The target is a C1q domain-containing protein from Peribacillus.

Target sequence: MPQTNSAFSAATQGSTVLQPLAGTLPLAKVFFPNELLDLENEYDPSTSTFTAKNSGVYLFITSLNFSPDPTGVPYQVRVQIQVNGSSVGTDDEFTRGDSGDFTLVSAKVNLNAGDTVEVFASSTTPGVLLPGKATRFEGARFPSPTA

Starting nanobody, numbered sequentially along the chain: QVQLQESGGGLVAAGGSLRLSCAASGNISRVWLRGWYRQAPGKERELVASIFRDVYTYYADSVKGRFTISRDNAKNTVYLAMASLKPEDTAVYYCAAVKLTSVPVEVDRPEAYDYWGQGTQVTVSS

Folding the sequences together gives this model.
């Protein structure tokens, strides 16, 4: 039988949810409430959690647009893609704070059915994750043999 | 400890303009979320516009393109410039504020805001 397609895309454009980061540990969950695409109904926008319906190899991509306060001070943003609460992809962006900044993480992971995938972030300085096109969470499953 | 005071309301003909002001007293900083709500008789209080620093503004669809929210940090004041006013804009306008923390905030929910002004009446005649 042909394998079903799994893909989703979620974003923050048009969101009324403003997401501050406190500039301290631990990582905070990031929310992407605007579901743009979800072929197998695997993404829950109310929790911003992807749950795999089928085992397989998946690619996830997320990007965040962080605005620090104060501006002009060096800072670091950490972004993680987590499977069942454990990091499977992390990026740390170090910036001098003098221009717009976004942080992008990708991860290719083998998932079991029922595994959950979420995005977490932290920063070394207080600020806010800005809604918009640059703040999003997406994923797809690679085709797999049915044998 | 934070007090908000609206001013600038009044009676205006349809198509006219008004500018509302919301002065804050107390220790309010640029990281506070500020907003304007309105309430027409018999209706629930609804978000008009919100602003956070110089990087985030939000407008209700019914006012987008006609209203502009802005702030003057030196005066601790947030403004709502209202243009092309319609009779449907008639309401008591309230300003609101909340200090942002590490918890996400839904800017269009009145429950998210800790401080409110007393309101100023805007009446738009046809």
């Amino acid at each position: 039988m042909p394998q079903t397609n799994s893909a989703f895309s979620a974003a923050t454009q048009g969101s009324t949810v403003l997401q501050p980061l406190a500039g301290t540990l631990p990582l905070a969950k990031v929310f992407f409430p605007n579901e743009l695409l979800d072929l197998e109904n695997e993404y829950d926008p109310s929790t911003s959690t992807f749950t795999a319906k089928n085992s397989g190899v998946y690619l996830f991509i997320t990007s965040l647009n962080f605005s620090p306060d104060p501006t002009g001070v060096p800072y670091q943003v950490r972004v993680q893609i987590q499977v069942n609460g454990s990091s499977v992809g992390t990026d740390d962006e170090f910036t001098r704070g003098d221009s717009g900044d976004f942080t992008l993480v990708s991860a290719k992971v083998n998932l079991n059915a029922g595994d959950t995938v979420e995005v977490f972030a932290s920063s070394t300085t207080p600020g806010v994750l800005l809604p918009g096109k640059a703040t999003r969470f997406e994923g797809a499953r690679f085709p797999s043999p049915t044998a | 400890q934070v007090q908000l005071q609206e001013s600038g309301g009044g009676l205006v003909a349809a198509g006219g303009s008004l500018r509302l002001s919301c002065a804050a007293s107390g220790n309010i900083s640029r990281v506070w979320l500020r907003g304007w709500y309105r309430q027409a008789p018999g209706k629930e209080r609804e978000l008009v516009a919100s602003i956070f620093r110089d990087v985030y503004t939000y407008y209700a669809d019914s006012v987008k393109g006609r209203f502009t929210i802005s702030r003057d940090n030196a005066k601790n004041t947030v403004y709502l410039a209202m243009a092309s006013l319609k009779p449907e804009d008639t309401a008591v306008y309230y300003c609101a504020a909340v200090k942002l923390t590490s918890v996400p905030v839904e800017v269009d929910r009145p429950e998210a805001y800790d401080y409110w002004g007393q309101g100023t009446q805007v009446t738009v005649s046809s």

Nothing here rests on measurement; every structure and every effect on binding is a prediction.

## Design 1: Y56G/T101V

The Y56G/T101V variant's affinity is estimated to be far lower than that of the starting nanobody, our first incumbent. In the incumbent, Y56 in CDR2 rests against target L18 and P131, while T101 in CDR3 only grazes target P20. The variant cannot be placed reliably, so its contacts are unknown. Removing the ring that covers a nonpolar patch is a plausible cause, though the two changes cannot be separated.

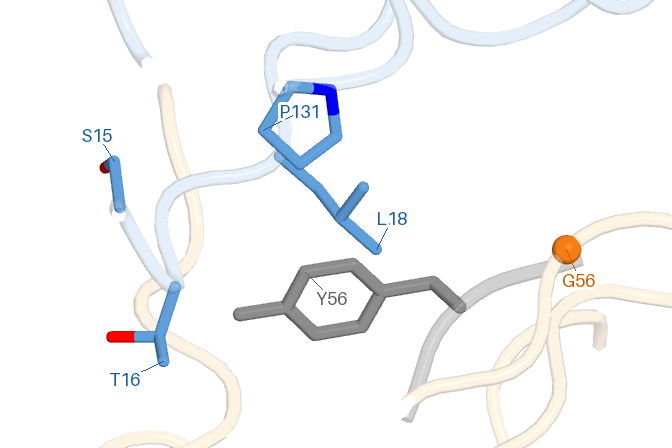
Y56G near target S15, T16, L18 and P131, with the old side chain gray, the new one orange and target residues blue. In every panel, a dashed line is a polar contact in that particular model; the text counts only contacts that most of the models share.

## Design 2: R30Y/V105N

When R30Y/V105N is modeled, the complex is greatly destabilized, and no dependable binding mode emerges. In the incumbent, R30 in CDR1 forms a salt bridge with target D69, which tyrosine cannot reproduce. V105 in CDR3 hydrogen-bonds to target L18, backbone to backbone, and asparagine generally suits such strand-like pairing less well than valine. Either change could be responsible.

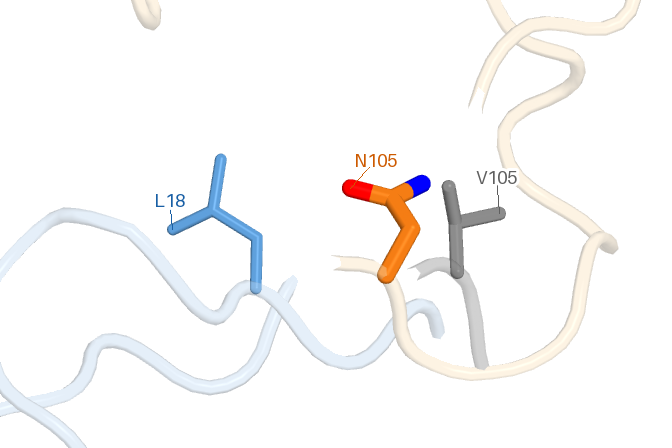
V105N beside target L18.

## Design 3: V105M/E106Y

The V105M/E106Y variant is expected to bind about as well as the incumbent. M105 keeps the backbone bond to target L18, so that bond does not require valine. Y106 lies against target V17, where E106 only brushed T16 and V17, and binder V107 gains contact with target L18. The extra contact brings no clear benefit, and the incumbent stays.

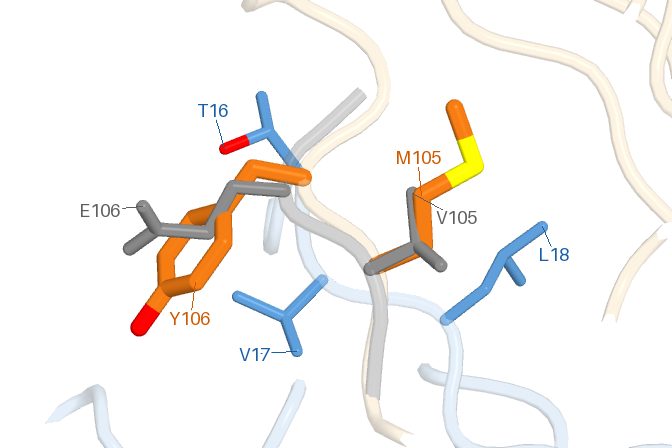
V105M/E106Y alongside target T16, V17 and L18.

## Design 4: Y56S/V105A

Y56S/V105A: a much worse binder, by prediction. Both side chains shrink, and the variant has no trustworthy placement on the target. Serine is probably too small and polar to replace the ring against target L18 and P131, while alanine may give less support to the backbone pairing with L18.

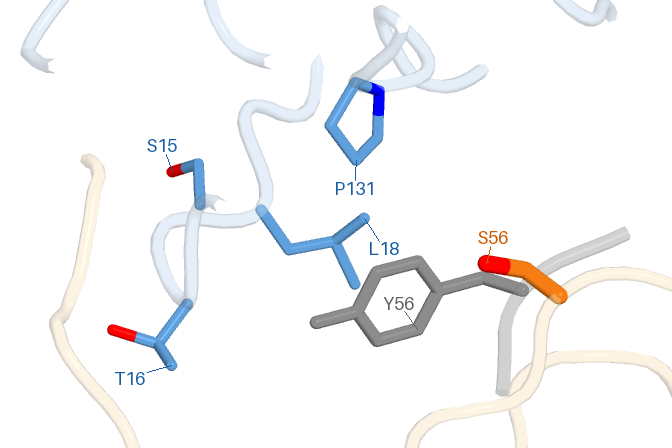
Y56S near target S15, T16, L18 and P131, with the variant laid onto the earlier design's pose.

## Design 5: F52Y

The F52Y variant shows better predicted binding and becomes the incumbent. This CDR2 residue contacts target L18 and V128 both before and after the change, so the contacts do not explain the gain. Chemically, tyrosine keeps the aromatic ring and adds a hydroxyl capable of hydrogen bonding.

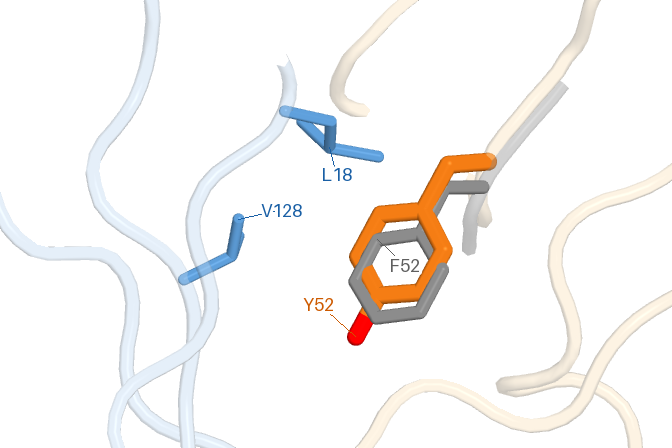
F52Y beside target L18 and V128.

## Design 6: S102N/E106D

The S102N/E106D variant's affinity is estimated to be higher than the incumbent's. Where S102 simply touched target A22, N102 hydrogen-bonds to its backbone and reaches target A28. D106, shorter than the glutamate it replaces, hydrogen-bonds to target T16 and sits against V17.

Elsewhere, binder W32 settles against target L18, P20 and V128. The losses are R30's salt bridge to target D69, Y52's contact with target L18 and a bond from Y56 to the backbone of target S15. Short polar side chains anchoring CDR3 may outweigh these, though neither change can be credited alone. Both are carried forward with F52Y.

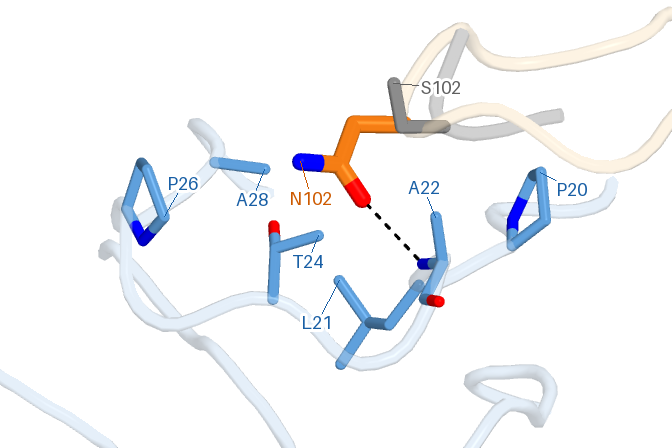
S102N among target P20, L21, A22, T24, P26 and A28.

## Design 7: Y56M/T101W

When Y56M/T101W is modeled, the complex is strongly destabilized. M56 retains the tyrosine's contacts with target L18 and P131 and adds L130. W101, despite its size, only skims target P20, where threonine lay lightly along P20, L21 and A22. Meanwhile, binder R53 loses its contact with target T71 and its bond to the backbone of S99. The cost may lie in this wider disturbance, since position 56 keeps its partners.

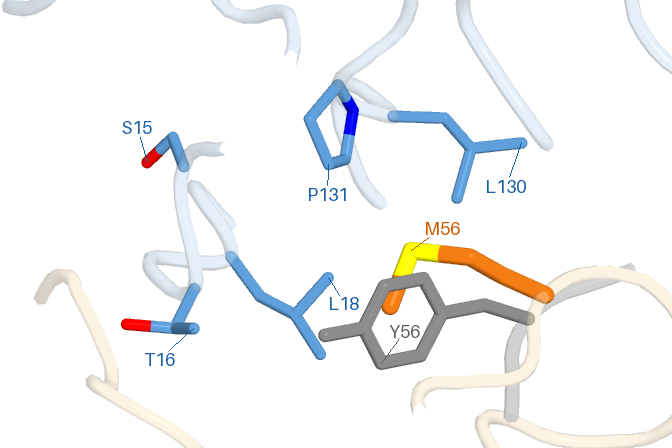
Y56M near target S15, T16, L18, L130 and P131.

## Design 8: R53W/Y56N

The R53W/Y56N variant is expected to bind far less tightly than the incumbent. R53 in CDR2 hydrogen-bonds to target S67 and the backbones of P68 and S99, while lying against D69 and T71. W53 touches target D69 and P70 but makes none of those bonds. N56 leaves target L18 and P131 to bond with D69 and touch V128, and binder W32 comes away from target L18 and P20. The new bonding apparently cannot repay the loss of both original anchors.

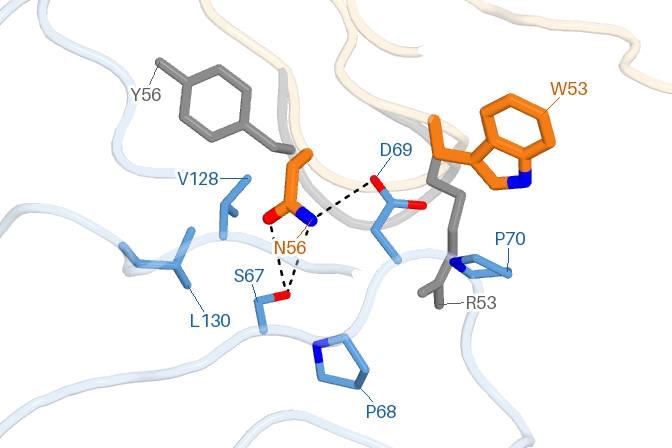
R53W/Y56N near target S67, P68, D69, P70, V128 and L130, with the old binder laid onto the new pose.

## Design 9: R53Y/Y56E

R53Y/Y56E: a far weaker binder in the model. Y53 keeps only the contact with target D69, and E56 trades target L18 and P131 for L130. Binder Y52 also loses a hydrogen bond it makes in the incumbent to the backbone of target S67. Giving up arginine's hydrogen bonds and putting a charge beside nonpolar residues could both contribute.

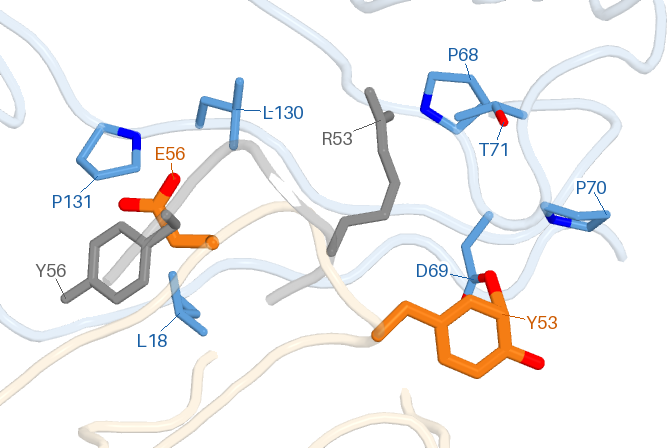
R53Y/Y56E near target L18, P68, D69, P70, T71, L130 and P131.

## Design 10: W32M/Y56F

The W32M/Y56F variant shows poorer predicted binding. F56 preserves the ring's contacts with target L18 and P131. In CDR1, however, M32 reaches only target P20, whereas tryptophan also covered L18 and V128. That reduced coverage is the more visible explanation, but the missing hydroxyl at position 56 may matter too.

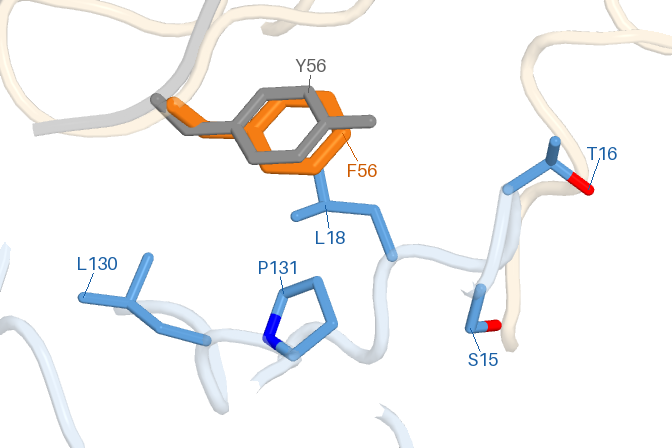
Y56F near target S15, T16, L18, L130 and P131.

## Design 11: W32F

The W32F variant's affinity is estimated to be close to the incumbent's. Phenylalanine spans target L18, P20 and V128 just as tryptophan does, and binder L33 picks up contact with target L18. Together with the methionine variant, this suggests that either aromatic ring is enough to cover the patch. The incumbent keeps W32.

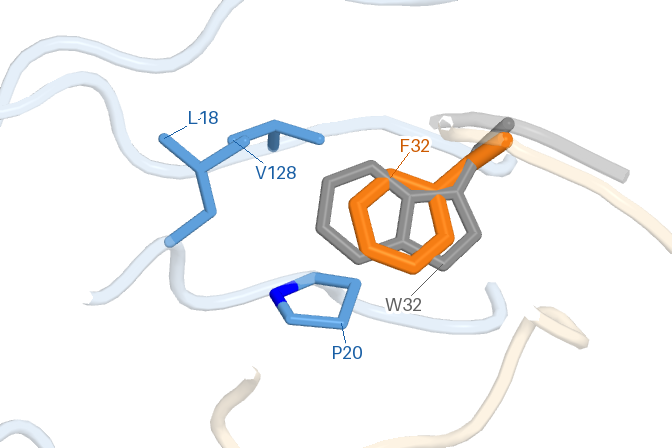
W32F against target L18, P20 and V128.

## Design 12: N102Y/P104Y

When N102Y/P104Y is modeled, the complex is much less stable. Y102 gives up asparagine's bond to the backbone of target A22 and its contact with A28, and merely grazes P20. Y104 keeps proline's contact with target F31 and adds V17 and Q19, but binder Y52 loses its hold on target S67, D69 and L130. The bulky rings may displace CDR3 and, with it, the neighboring loop.

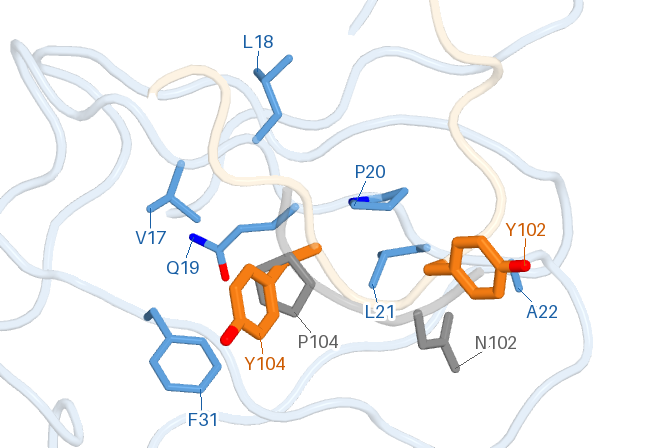
N102Y/P104Y near target V17, L18, Q19, P20, L21, A22 and F31.

## Design 13: L100I/D108T

The L100I/D108T variant is expected to bind more tightly than the incumbent. In CDR3, L100 touched target A22 and P126, whereas I100 lies along P20, L21 and A22. T108 sits against target T16, which the aspartate scarcely reached. Both new side chains branch near the backbone and may fit this stretch of the target more snugly, although their separate contributions are unknown. Both join the incumbent.

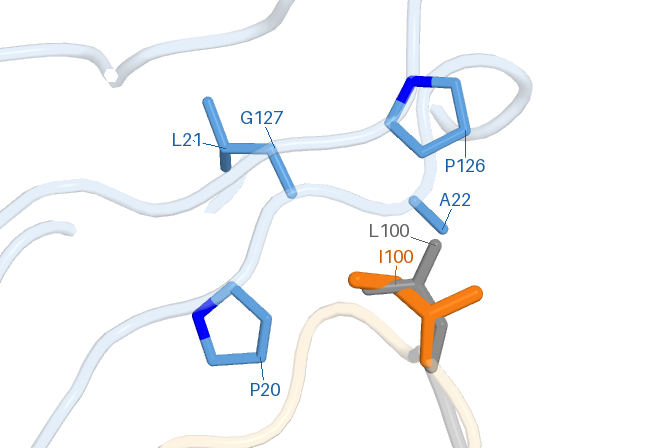
L100I near target P20, L21, A22, P126 and G127.

## Design 14: Y52W/N102Y

Y52W/N102Y: a much poorer binder, as computed. W52 touches target L18, S67, D69 and V128, but lacks tyrosine's bond to the S67 backbone and its contact with L130. Y102 merely touches target A22, where the incumbent's asparagine now bonds to the backbones of A22 and P26 and contacts L25 and A28. Binder framework residue R71 also loses a salt bridge to target D69. Larger rings seem a poor exchange for well-placed hydrogen bonds.

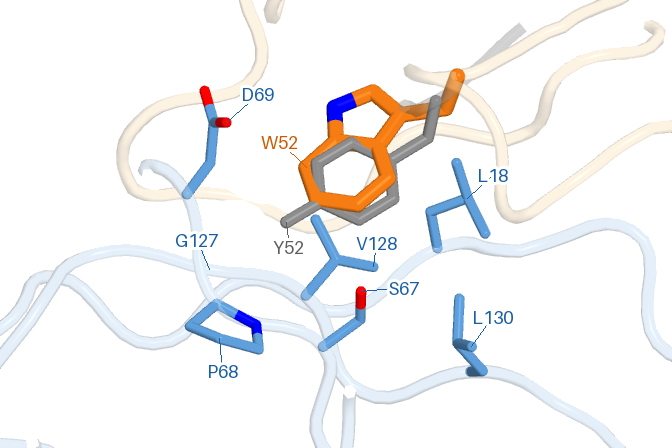
Y52W near target L18, S67, P68, D69, G127, V128 and L130.

## Design 15: R53Y/T101G

The R53Y/T101G variant shows far poorer predicted binding. Y53 touches only target T71, with none of arginine's hydrogen bonds. G101 sacrifices little direct contact, since threonine only skimmed target P20, L21 and A22, but it may loosen CDR3. Binder W32 also leaves target L18, P20 and V128, suggesting that the disruption spreads beyond the changed positions.

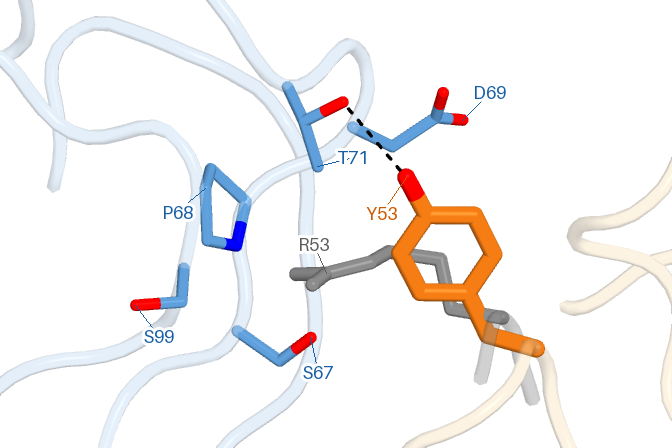
R53Y near target S67, P68, D69, T71 and S99.

## Design 16: R53L

The R53L variant's affinity is estimated to be lower than the incumbent's. Leucine contacts target S67, D69 and L130, but its side chain cannot hydrogen-bond. Binder W32 shifts from target L18 and V128 toward D69 and P126, and Y52 loses its bond to target S67. This single change shows that replacing R53 is costly on its own in the model, probably because its polar network helps position the surrounding residues.

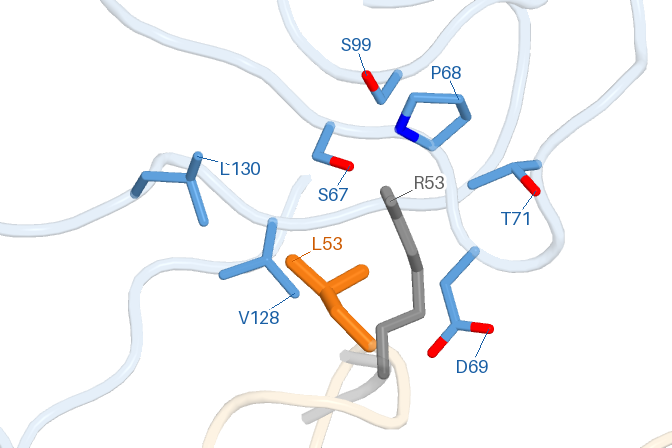
R53L near target S67, P68, D69, T71, S99, V128 and L130.

## What the target wants

The best design overall is design 13, which carries F52Y/L100I/S102N/E106D/D108T. It is predicted to bind far better than the starting nanobody, with a confidently modeled interface.

Final sequence: QVQLQESGGGLVAAGGSLRLSCAASGNISRVWLRGWYRQAPGKERELVASIYRDVYTYYADSVKGRFTISRDNAKNTVYLAMASLKPEDTAVYYCAAVKITNVPVDVTRPEAYDYWGQGTQVTVSS

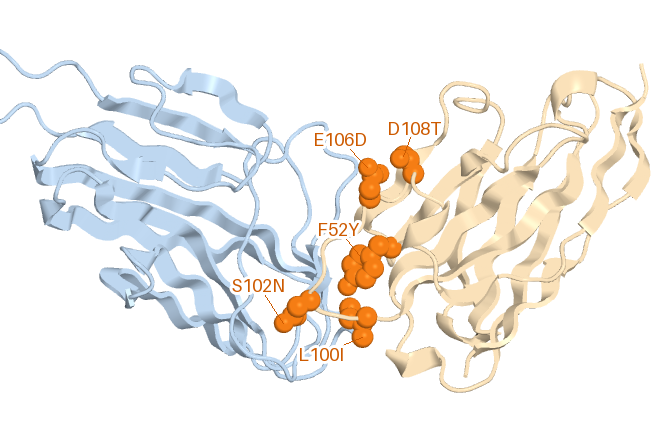
The whole final complex, with the target pale blue, the binder pale orange and side chains that differ from the start as orange spheres.

The predictions favor a CDR3 that follows target T16 through A28. Binder V105 and V107 pair with the backbones of target L18 and T16, supported by the short polar side chains of D106 and T108. Binder I100 supplies branched nonpolar contact along target P20 to A22, and N102 offers a compact amide to the target backbone. Most of these preferences come from paired changes, so they are best read as combinations.

The nonpolar surface around target L18, P20, V128, L130 and P131 appears to suit aromatic residues: tryptophan or phenylalanine at binder position 32, and tyrosine at 52 and 56. Around target S67 to T71, the predictions favor hydrogen bonding from binder Y52 and R53, with R71 balancing the charge of target D69.

They argue against replacing R53 or putting tyrosine at 102. Every design that replaces Y56 also fares worse, though always alongside another change. Above all, they disfavor added bulk that comes at the expense of hydrogen bonds to the target's backbone.